User: What chemical problem does this site on a thioesterase superfamily protein from Pseudomonadota pose for a 74-residue minibinder?

Target: MPINNKQLQSHPINAEYSIEVPFFDLDPMQIVWHGNYIKYFEEARCQLLRKIDYDYPQMKASGYYWPIIDIRVKYVNPARYGQKLRCIATLKECENRLLIDYRIEDQATGKKLSKGHSIQVAVTADEFEMQLISPIVLSQKLEAYYASL

Starting binder: GAKERELESLMAQIFALFMRVADENANEEPTLLVAELKLPGGITLEFYAPETISPEDKARFKELAERYQKVLNQ

A model of the two together, with the target as the first chain:
């Protein structure tokens, strides 16, 4: 039976990306600053996808693109120069989409700085047809991951 | 162009307000959604502040977000 959303929530798969905030990321308190949080999410997502052996090259090799169709970033507390952060990506849904939750915390204190999510959906590489049910290859990668634990 | 510069300026003002409000209310949990921006590519940015935020600052978040959205939709 394919891995379902309930199994993901019962046995979480997550990955972490560690960041030290450079002064440049904060100086333009503007577009670059919000873009940096999305960059941090993307880095953590990359670690998560590598963990299940379904990073972008494996996605393409399986015959699918997985465009991001939604990103939400919640700015809760600002990050400051020199602060060390951890960004944690957690796979929340797999059945119809890849829903990944993110949180960014101060590494030393655990203070919550940001939260968010991304949603990716499978699209066939040859016809660009959106898949309402995630391709079986995703479930196979998740099953292999759980078996390796 | 002028549109991109105005968007950058408005975003800078939103972030500056976000940082100042956070500093002024450092002991308070930021639980109130004060601004929401919907950007191209399915991107949504939400800014939170403590409920102790002044009515003036809360109104300014709303004004900046609405103006950002209006400029973006031109």
């Amino acid at each position: 039976m394919p891995i379902n959303n309930k199994q993901l929530q019962s046995h979480p798969i997550n990955a972490e990306y560690s960041i030290e905030v450079p002064f440049f990321d904060l100086d333009p308190m503007q577009i670059v600053w919000h873009g940096n949080y999305i960059k941090y999410f993307e880095e953590a997502r990359c670690q998560l996808l590598r963990k299940i052996d379904y990073d972008y090259p494996q996605m393409k090799a399986s015959g699918y693109y997985w465009p991001i169709i939604d990103i939400r970033v919640k700015y809760v507390n600002p990050a400051r120069y020199g602060q060390k952060l951890r960004c944690i990506a957690t796979l929340k849904e797999c059945e119809n989409r890849l829903l990944i939750d993110y949180r960014i915390e101060d590494q030393a204190t655990g203070k919550k700085l940001s939260k968010g999510h991304s949603i990716q959906v499978a699209v066939t590489a040859d016809e660009f047809e959106m898949q309402l049910i995630s391709p079986i290859v995703l479930s196979q990668k998740l099953e292999a991951y759980y078996a390796s634990l | 162009g002028a549109k991109e510069r105005e968007l950058e300026s408005l975003m800078a003002q939103i972030f500056a307000l976000f940082m100042r409000v956070a500093d002024e209310n450092a002991n308070e949990e930021p639980t109130l959604l004060v601004a929401e921006l919907k950007l191209p590519g399915g991107i949504t940015l939400e800014f939170y502040a403590p409920e102790t935020i002044s009515p003036e600052d809360k109104a300014r978040f709303k004004e900046l977000a609405e103006r950002y959205q209006k400029v973006l939709n031109q």

Model: The binder must satisfy the backbone hydrogen bonds of a target strand while accommodating a mix of greasy, polar and positively charged side chains. Its second strand pairs with target Ile71, Val73 and Tyr75, beside Arg72 and Lys74. Its first helix covers target Ile31, His34 and the stretch from Tyr75 to Pro78, near Arg80. All structures and outcomes here are computed, and none is measured.

User: Does Leu45Glu weaken or strengthen the binder's grip?

Model: It strengthens the predicted grip and becomes the baseline. On the second strand, leucine lies against target His34, Val73 and Tyr75. Glutamate gives up Val73 and hydrogen-bonds to the other two. Leucine may be poorly suited beside those polar groups, so the gain need not come from the new bonds.

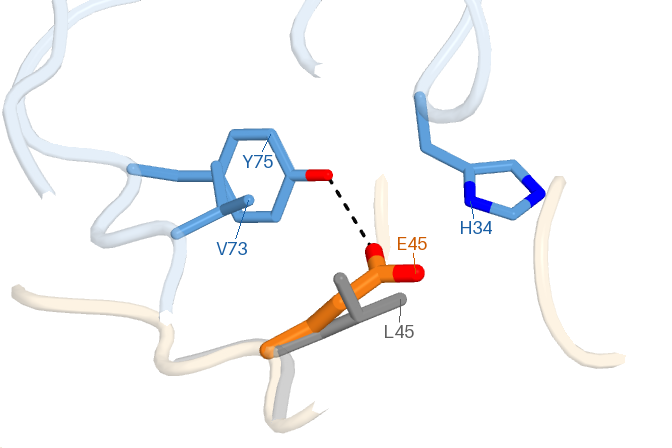
Leu45Glu beside target His34, Val73 and Tyr75, with the old side chain gray, the new one orange and target residues blue. Each close-up shows one of several predicted models, with close polar atoms joined by dashes; a bond that most other predictions lack is treated as absent in the text.

User: Should Met19Lys be considered a gain-of-binding variant?

Model: Yes, it gains predicted binding and is carried forward. This first-helix position keeps target Ile31 but loses its packing against Pro78 and Arg80, and now puts a positive charge near that arginine. These contacts do not explain the gain.

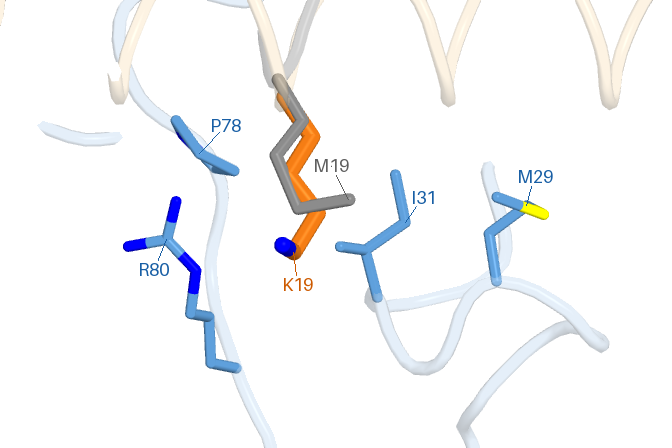
Met19Lys with target Met29, Ile31, Pro78 and Arg80.

User: What verdict would you give Lys19Ile/Thr44Tyr/Tyr48Trp?

Model: Unfavourable; modelled binding goes down, and the baseline stays. Ile19 trades target Ile31 for Pro78. On the second strand, Tyr44 adds contact with target Asp70, while Trp48 loses Lys74. The backbone pairing survives, which suggests a side-chain problem, but no single change can be blamed.

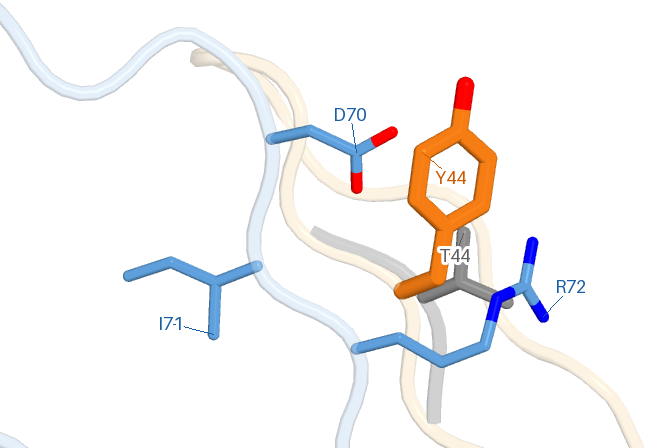
Thr44Tyr with target Asp70, Ile71 and Arg72.

User: Is Lys19Gly/Gly42Asn/Ile43Lys favourable for binding?

Model: It is predicted to be neutral and is not kept. Gly19 only grazes the target. In the loop, Asn42 adds a hydrogen bond to the backbone of target Ile69, while neighbouring Lys43 keeps target Ile71 but loses Ile38. Gains and losses may cancel.

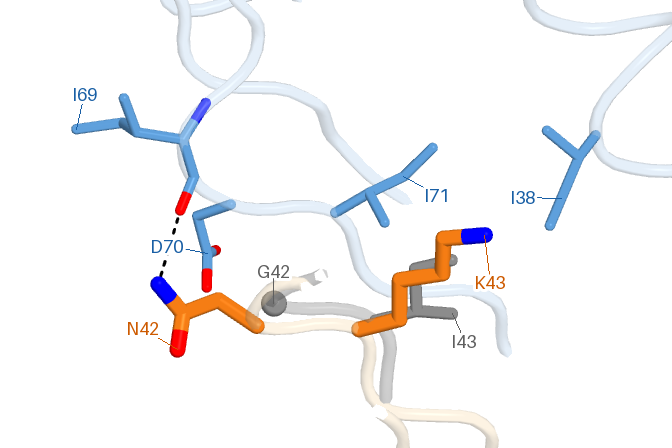
Gly42Asn/Ile43Lys with target Ile38, Ile69, Asp70 and Ile71.

User: Does Phe18Trp loosen or tighten the grip?

Model: Neither; the computed grip is essentially unchanged, so Phe18 stays. From the first helix, either ring covers target Tyr75 through Pro78. The larger indole also reaches target Ile31, and binder Lys19 picks up Met29, without evident benefit.

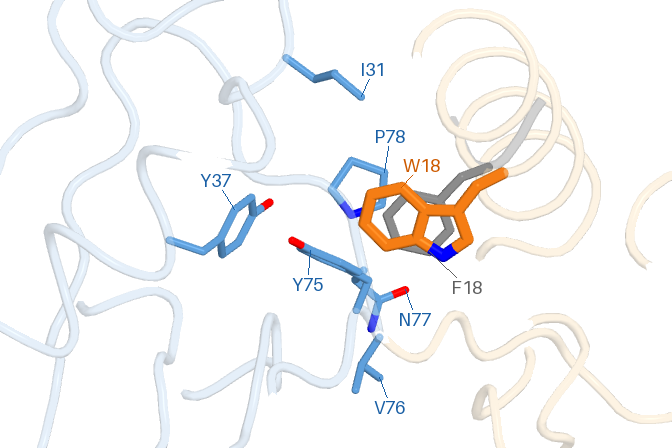
Phe18Trp with target Ile31 and Tyr75 through Pro78.

User: Does Glu36Lys count as a gain of binding?

Model: No, it is neutral in the prediction, and the baseline holds. On the first strand, a salt bridge to target Arg72 gives way to two neighbouring positive charges. That bridge seems dispensable, perhaps because binder Glu46 also pairs with Arg72.

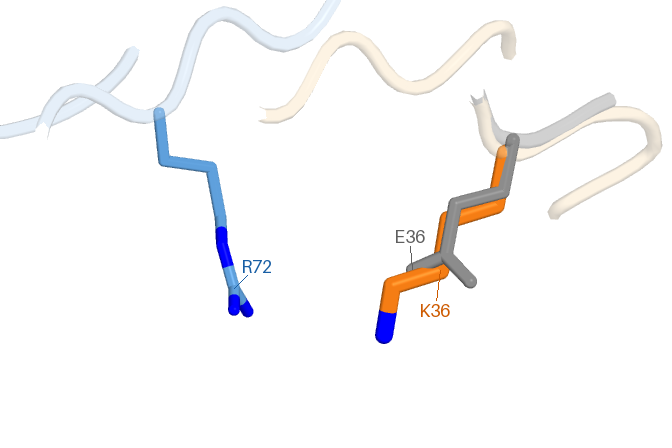
Glu36Lys with target Arg72.

User: What is the verdict on Phe15Glu/Thr44Trp/Tyr48Glu?

Model: Strongly unfavourable; predicted binding falls sharply, and the changes are dropped. In the baseline, Phe15 touches target Ile31, His34 and Tyr75, while Thr44 and Tyr48 lie against target Arg72 and Lys74, respectively. The variant cannot be placed reliably, so its contacts are unknown. Burying a charge at position 15 could be costly, but this step does not isolate it.

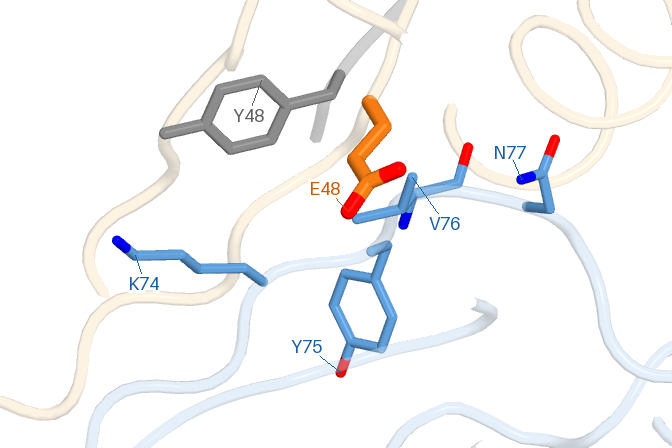
Tyr48Glu, laid onto the earlier design's pose, with target Lys74 through Asn77.

User: Could you say whether Lys19Arg is a favourable change?

Model: It is neither favourable nor harmful in the model, so lysine remains. Arginine touches target Pro78 instead of Ile31 and still sits near Arg80. Either long, charged side chain appears acceptable.

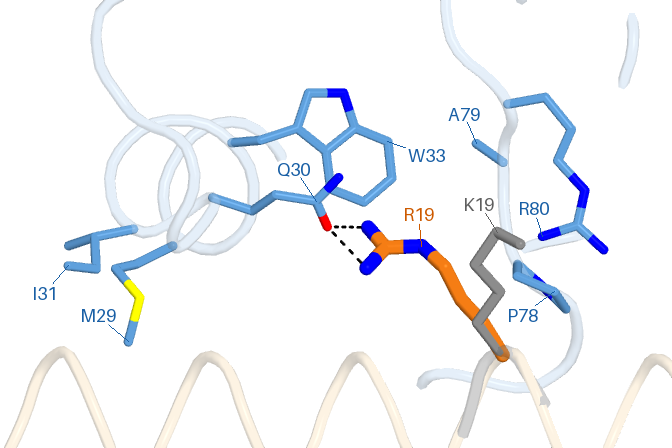
Lys19Arg with target Ile31, Pro78 and Arg80.

User: Does Phe15Val weaken or strengthen the hold on the target?

Model: Neither; the expected hold is about the same, and the baseline stands. Valine keeps target Ile31 but falls short of His34 and Tyr75. Elsewhere, binder Lys19 gains target Met29 and binder Pro30 gains Asn77, while binder Ile43 loses Ile38. The ring seems unnecessary in this setting.

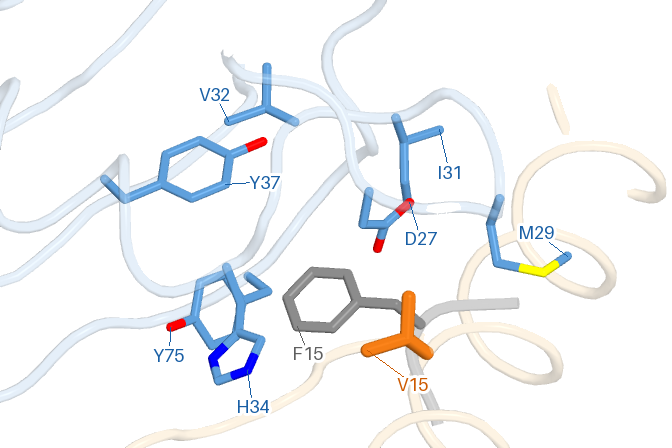
Phe15Val with target Ile31, His34 and Tyr75.

User: Is Phe15Met/Phe18Trp/Glu36Lys a gain-of-binding variant?

Model: Yes, it gains computed binding, and all three changes enter the baseline. Met15 keeps target Ile31 and His34 but leaves Tyr75, Trp18 adds Ile31, and Lys36 forfeits the bridge to Arg72. Binder Lys19 and Pro30 gain target Met29 and Asn77, respectively.

Phe18Trp and Glu36Lys are each neutral alone, and Phe15Met has no step of its own. Flexible methionine may fit well beside the larger indole, but the credit belongs to the combination.

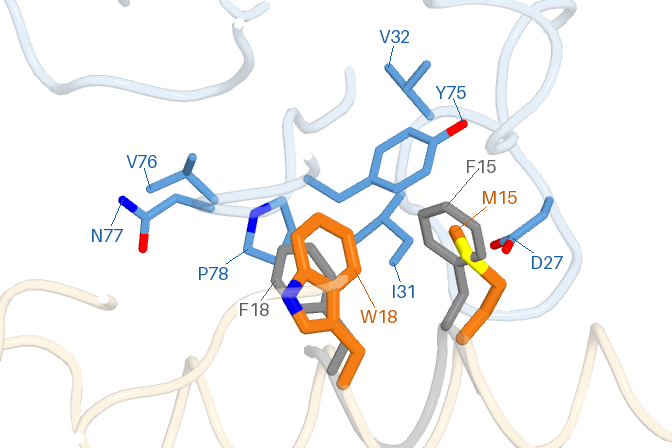
Phe15Met/Phe18Trp with target Ile31 and Tyr75 through Pro78.

User: How would you judge Glu45Ala?

Model: Neutral; predicted binding is flat, and Glu45 stays. Alanine still touches target Tyr75 but cannot hydrogen-bond to it or to His34. This suggests that the earlier gain owes more to removing leucine than to forming those bonds.

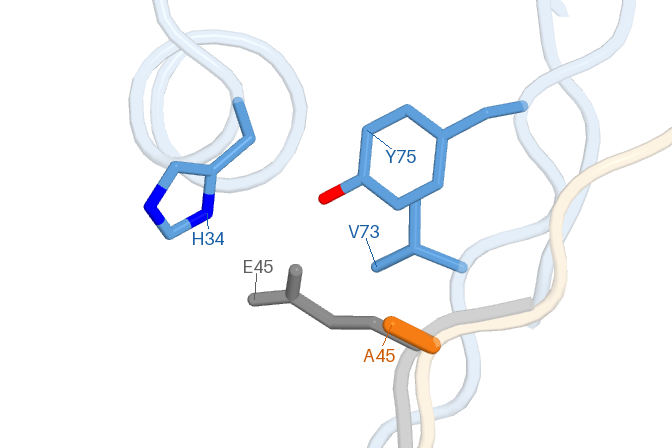
Glu45Ala with target His34, Val73 and Tyr75.

User: Would you call Glu66Asp favourable?

Model: It is neutral for modelled binding and is not adopted. Neither acid makes a lasting target contact from this spot on the second helix, so shortening the side chain probably leaves the interface alone.

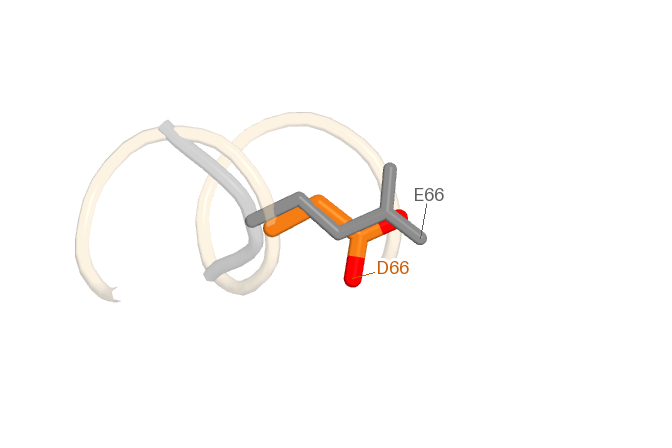
Glu66Asp, with no target residue near enough to draw.

User: Is the grip weaker or stronger with Met15Phe/Trp18Phe/Glu45Leu?

Model: Weaker, by prediction, so the baseline is retained. Phe15 trades target Ile31 for Tyr75, and Phe18 also loses Ile31. Leu45 touches target Val73 but lacks the hydrogen bonds, and binder Lys19 leaves Met29. Thinner coverage of Ile31 and the return of leucine may both contribute, though their shares cannot be separated.

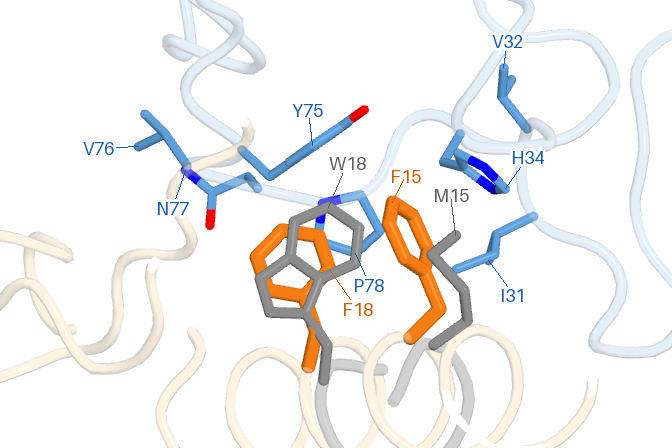
Met15Phe/Trp18Phe with target Ile31, His34 and Tyr75 through Pro78.

User: Should Ala26Pro/Leu33Pro/Leu72Ser count as gaining binding?

Model: No, expected binding is level, and none is kept. Loop position 26 only brushes target Lys111 either way. Binder positions 33, in the first strand, and 72, in the second helix, have no persistent target contact before or after. Binder Glu45 gains packing with target His34 while binder Glu46 loses Lys74, apparently to little net effect.

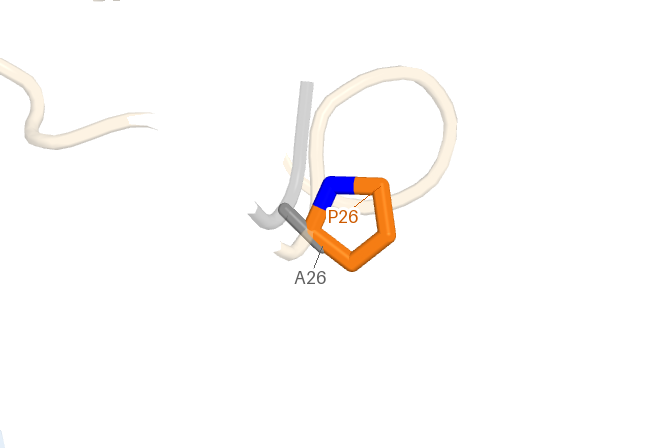
Ala26Pro, with no target residue near enough to draw.

User: What verdict does Met15Val get?

Model: Unfavourable; computed binding goes down, and methionine stays. Valine touches target Met29 instead of Ile31 and His34, and binder Glu45 loses its hydrogen bond to His34. Valine is tolerated in the earlier Phe18 design, where it still reaches Ile31, so its effect seems to depend on its neighbours and on what it replaces.

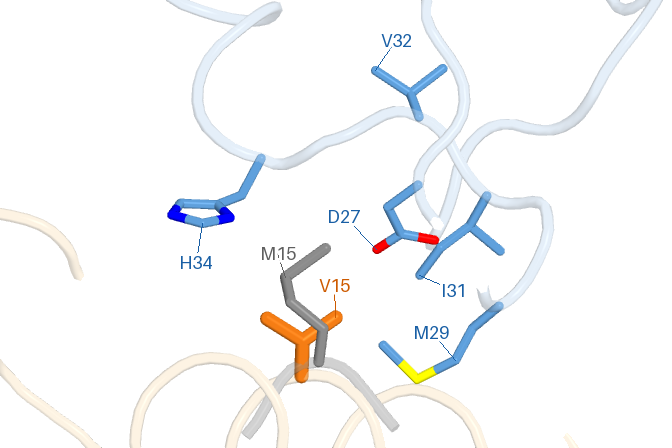
Met15Val with target Met29, Ile31 and His34.

User: Is Glu46Arg a favourable change?

Model: No, it is predicted to be unfavourable and is discarded. The backbone bonds to target Val73 and Tyr75 persist, but the salt bridge to Arg72 becomes a meeting of positive charges, and contact with Lys74 disappears. Among other shifts, binder Thr44 also loses Arg72. With Lys36 already present, removing that arginine's remaining acidic partner is a plausible cause.

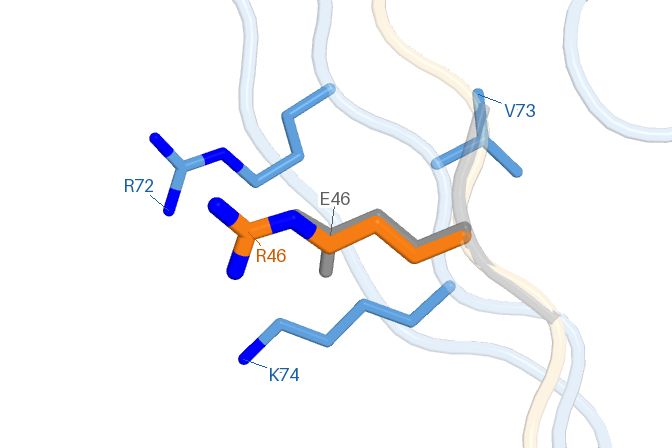
Glu46Arg with target Arg72, Val73 and Lys74.

User: Does Trp18Ile strengthen or weaken the grip?

Model: It greatly weakens the predicted grip, so tryptophan stays. Isoleucine retains only target Pro78, losing Ile31, Tyr75, Val76 and Asn77, although binder Glu45 gains packing with His34. A short, branched side chain probably cannot span the surface that either aromatic residue covers.

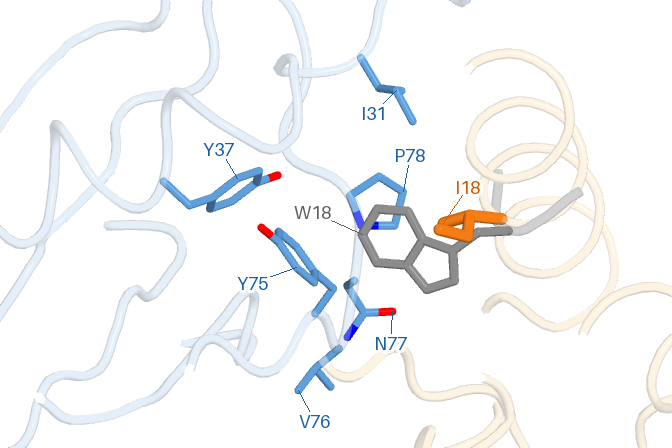
Trp18Ile with target Ile31 and Tyr75 through Pro78.

User: Which design is best overall?

Model: The baseline carrying Phe15Met/Phe18Trp/Met19Lys/Glu36Lys/Leu45Glu. It is predicted to bind far better than the start, and its interface is modelled with confidence.

Final binder: GAKERELESLMAQIMALWKRVADENANEEPTLLVAKLKLPGGITEEFYAPETISPEDKARFKELAERYQKVLNQ

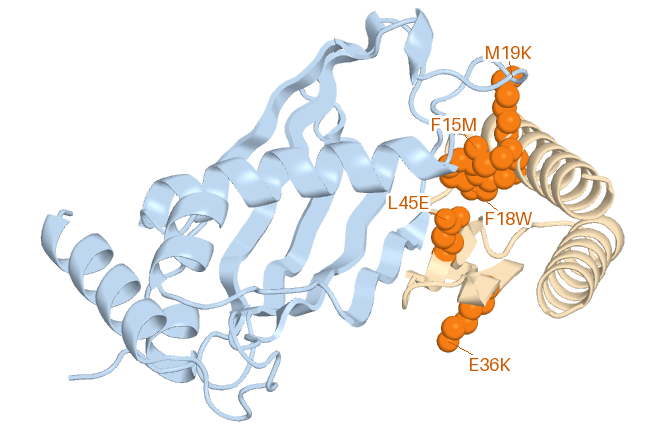
The whole final complex, with the target pale blue, the binder pale orange and side chains that differ from the start as orange spheres.

User: What does this target want from a binder?

Model: The predictions favour a paired strand backed by a closely fitting helix. The backbones of binder residues 42, 44, 46 and 48 pair with target Ile71, Val73 and Tyr75. Along that strand, an acid at 46 suits target Arg72 and Lys74, with binder Thr44 and Tyr48 resting against the same pair. Position 45 accepts glutamate or alanine, whereas position 36 on the first strand tolerates either charge.

On the helix, the predictions favour an aromatic residue at 18 to cover target Tyr75 through Pro78. The best combination has tryptophan there and methionine at 15, reaching target Ile31 and His34. Lysine or arginine serves at 19, and binder Asp23 bridges to target Arg80, though its contribution is untested.

The single changes argue against isoleucine at 18, arginine at 46, leucine at 45, methionine at 19, and valine at 15 alongside Trp18. Both variants with a bulky aromatic at 44 also lose predicted binding, but they carry other changes, so that warning is less certain.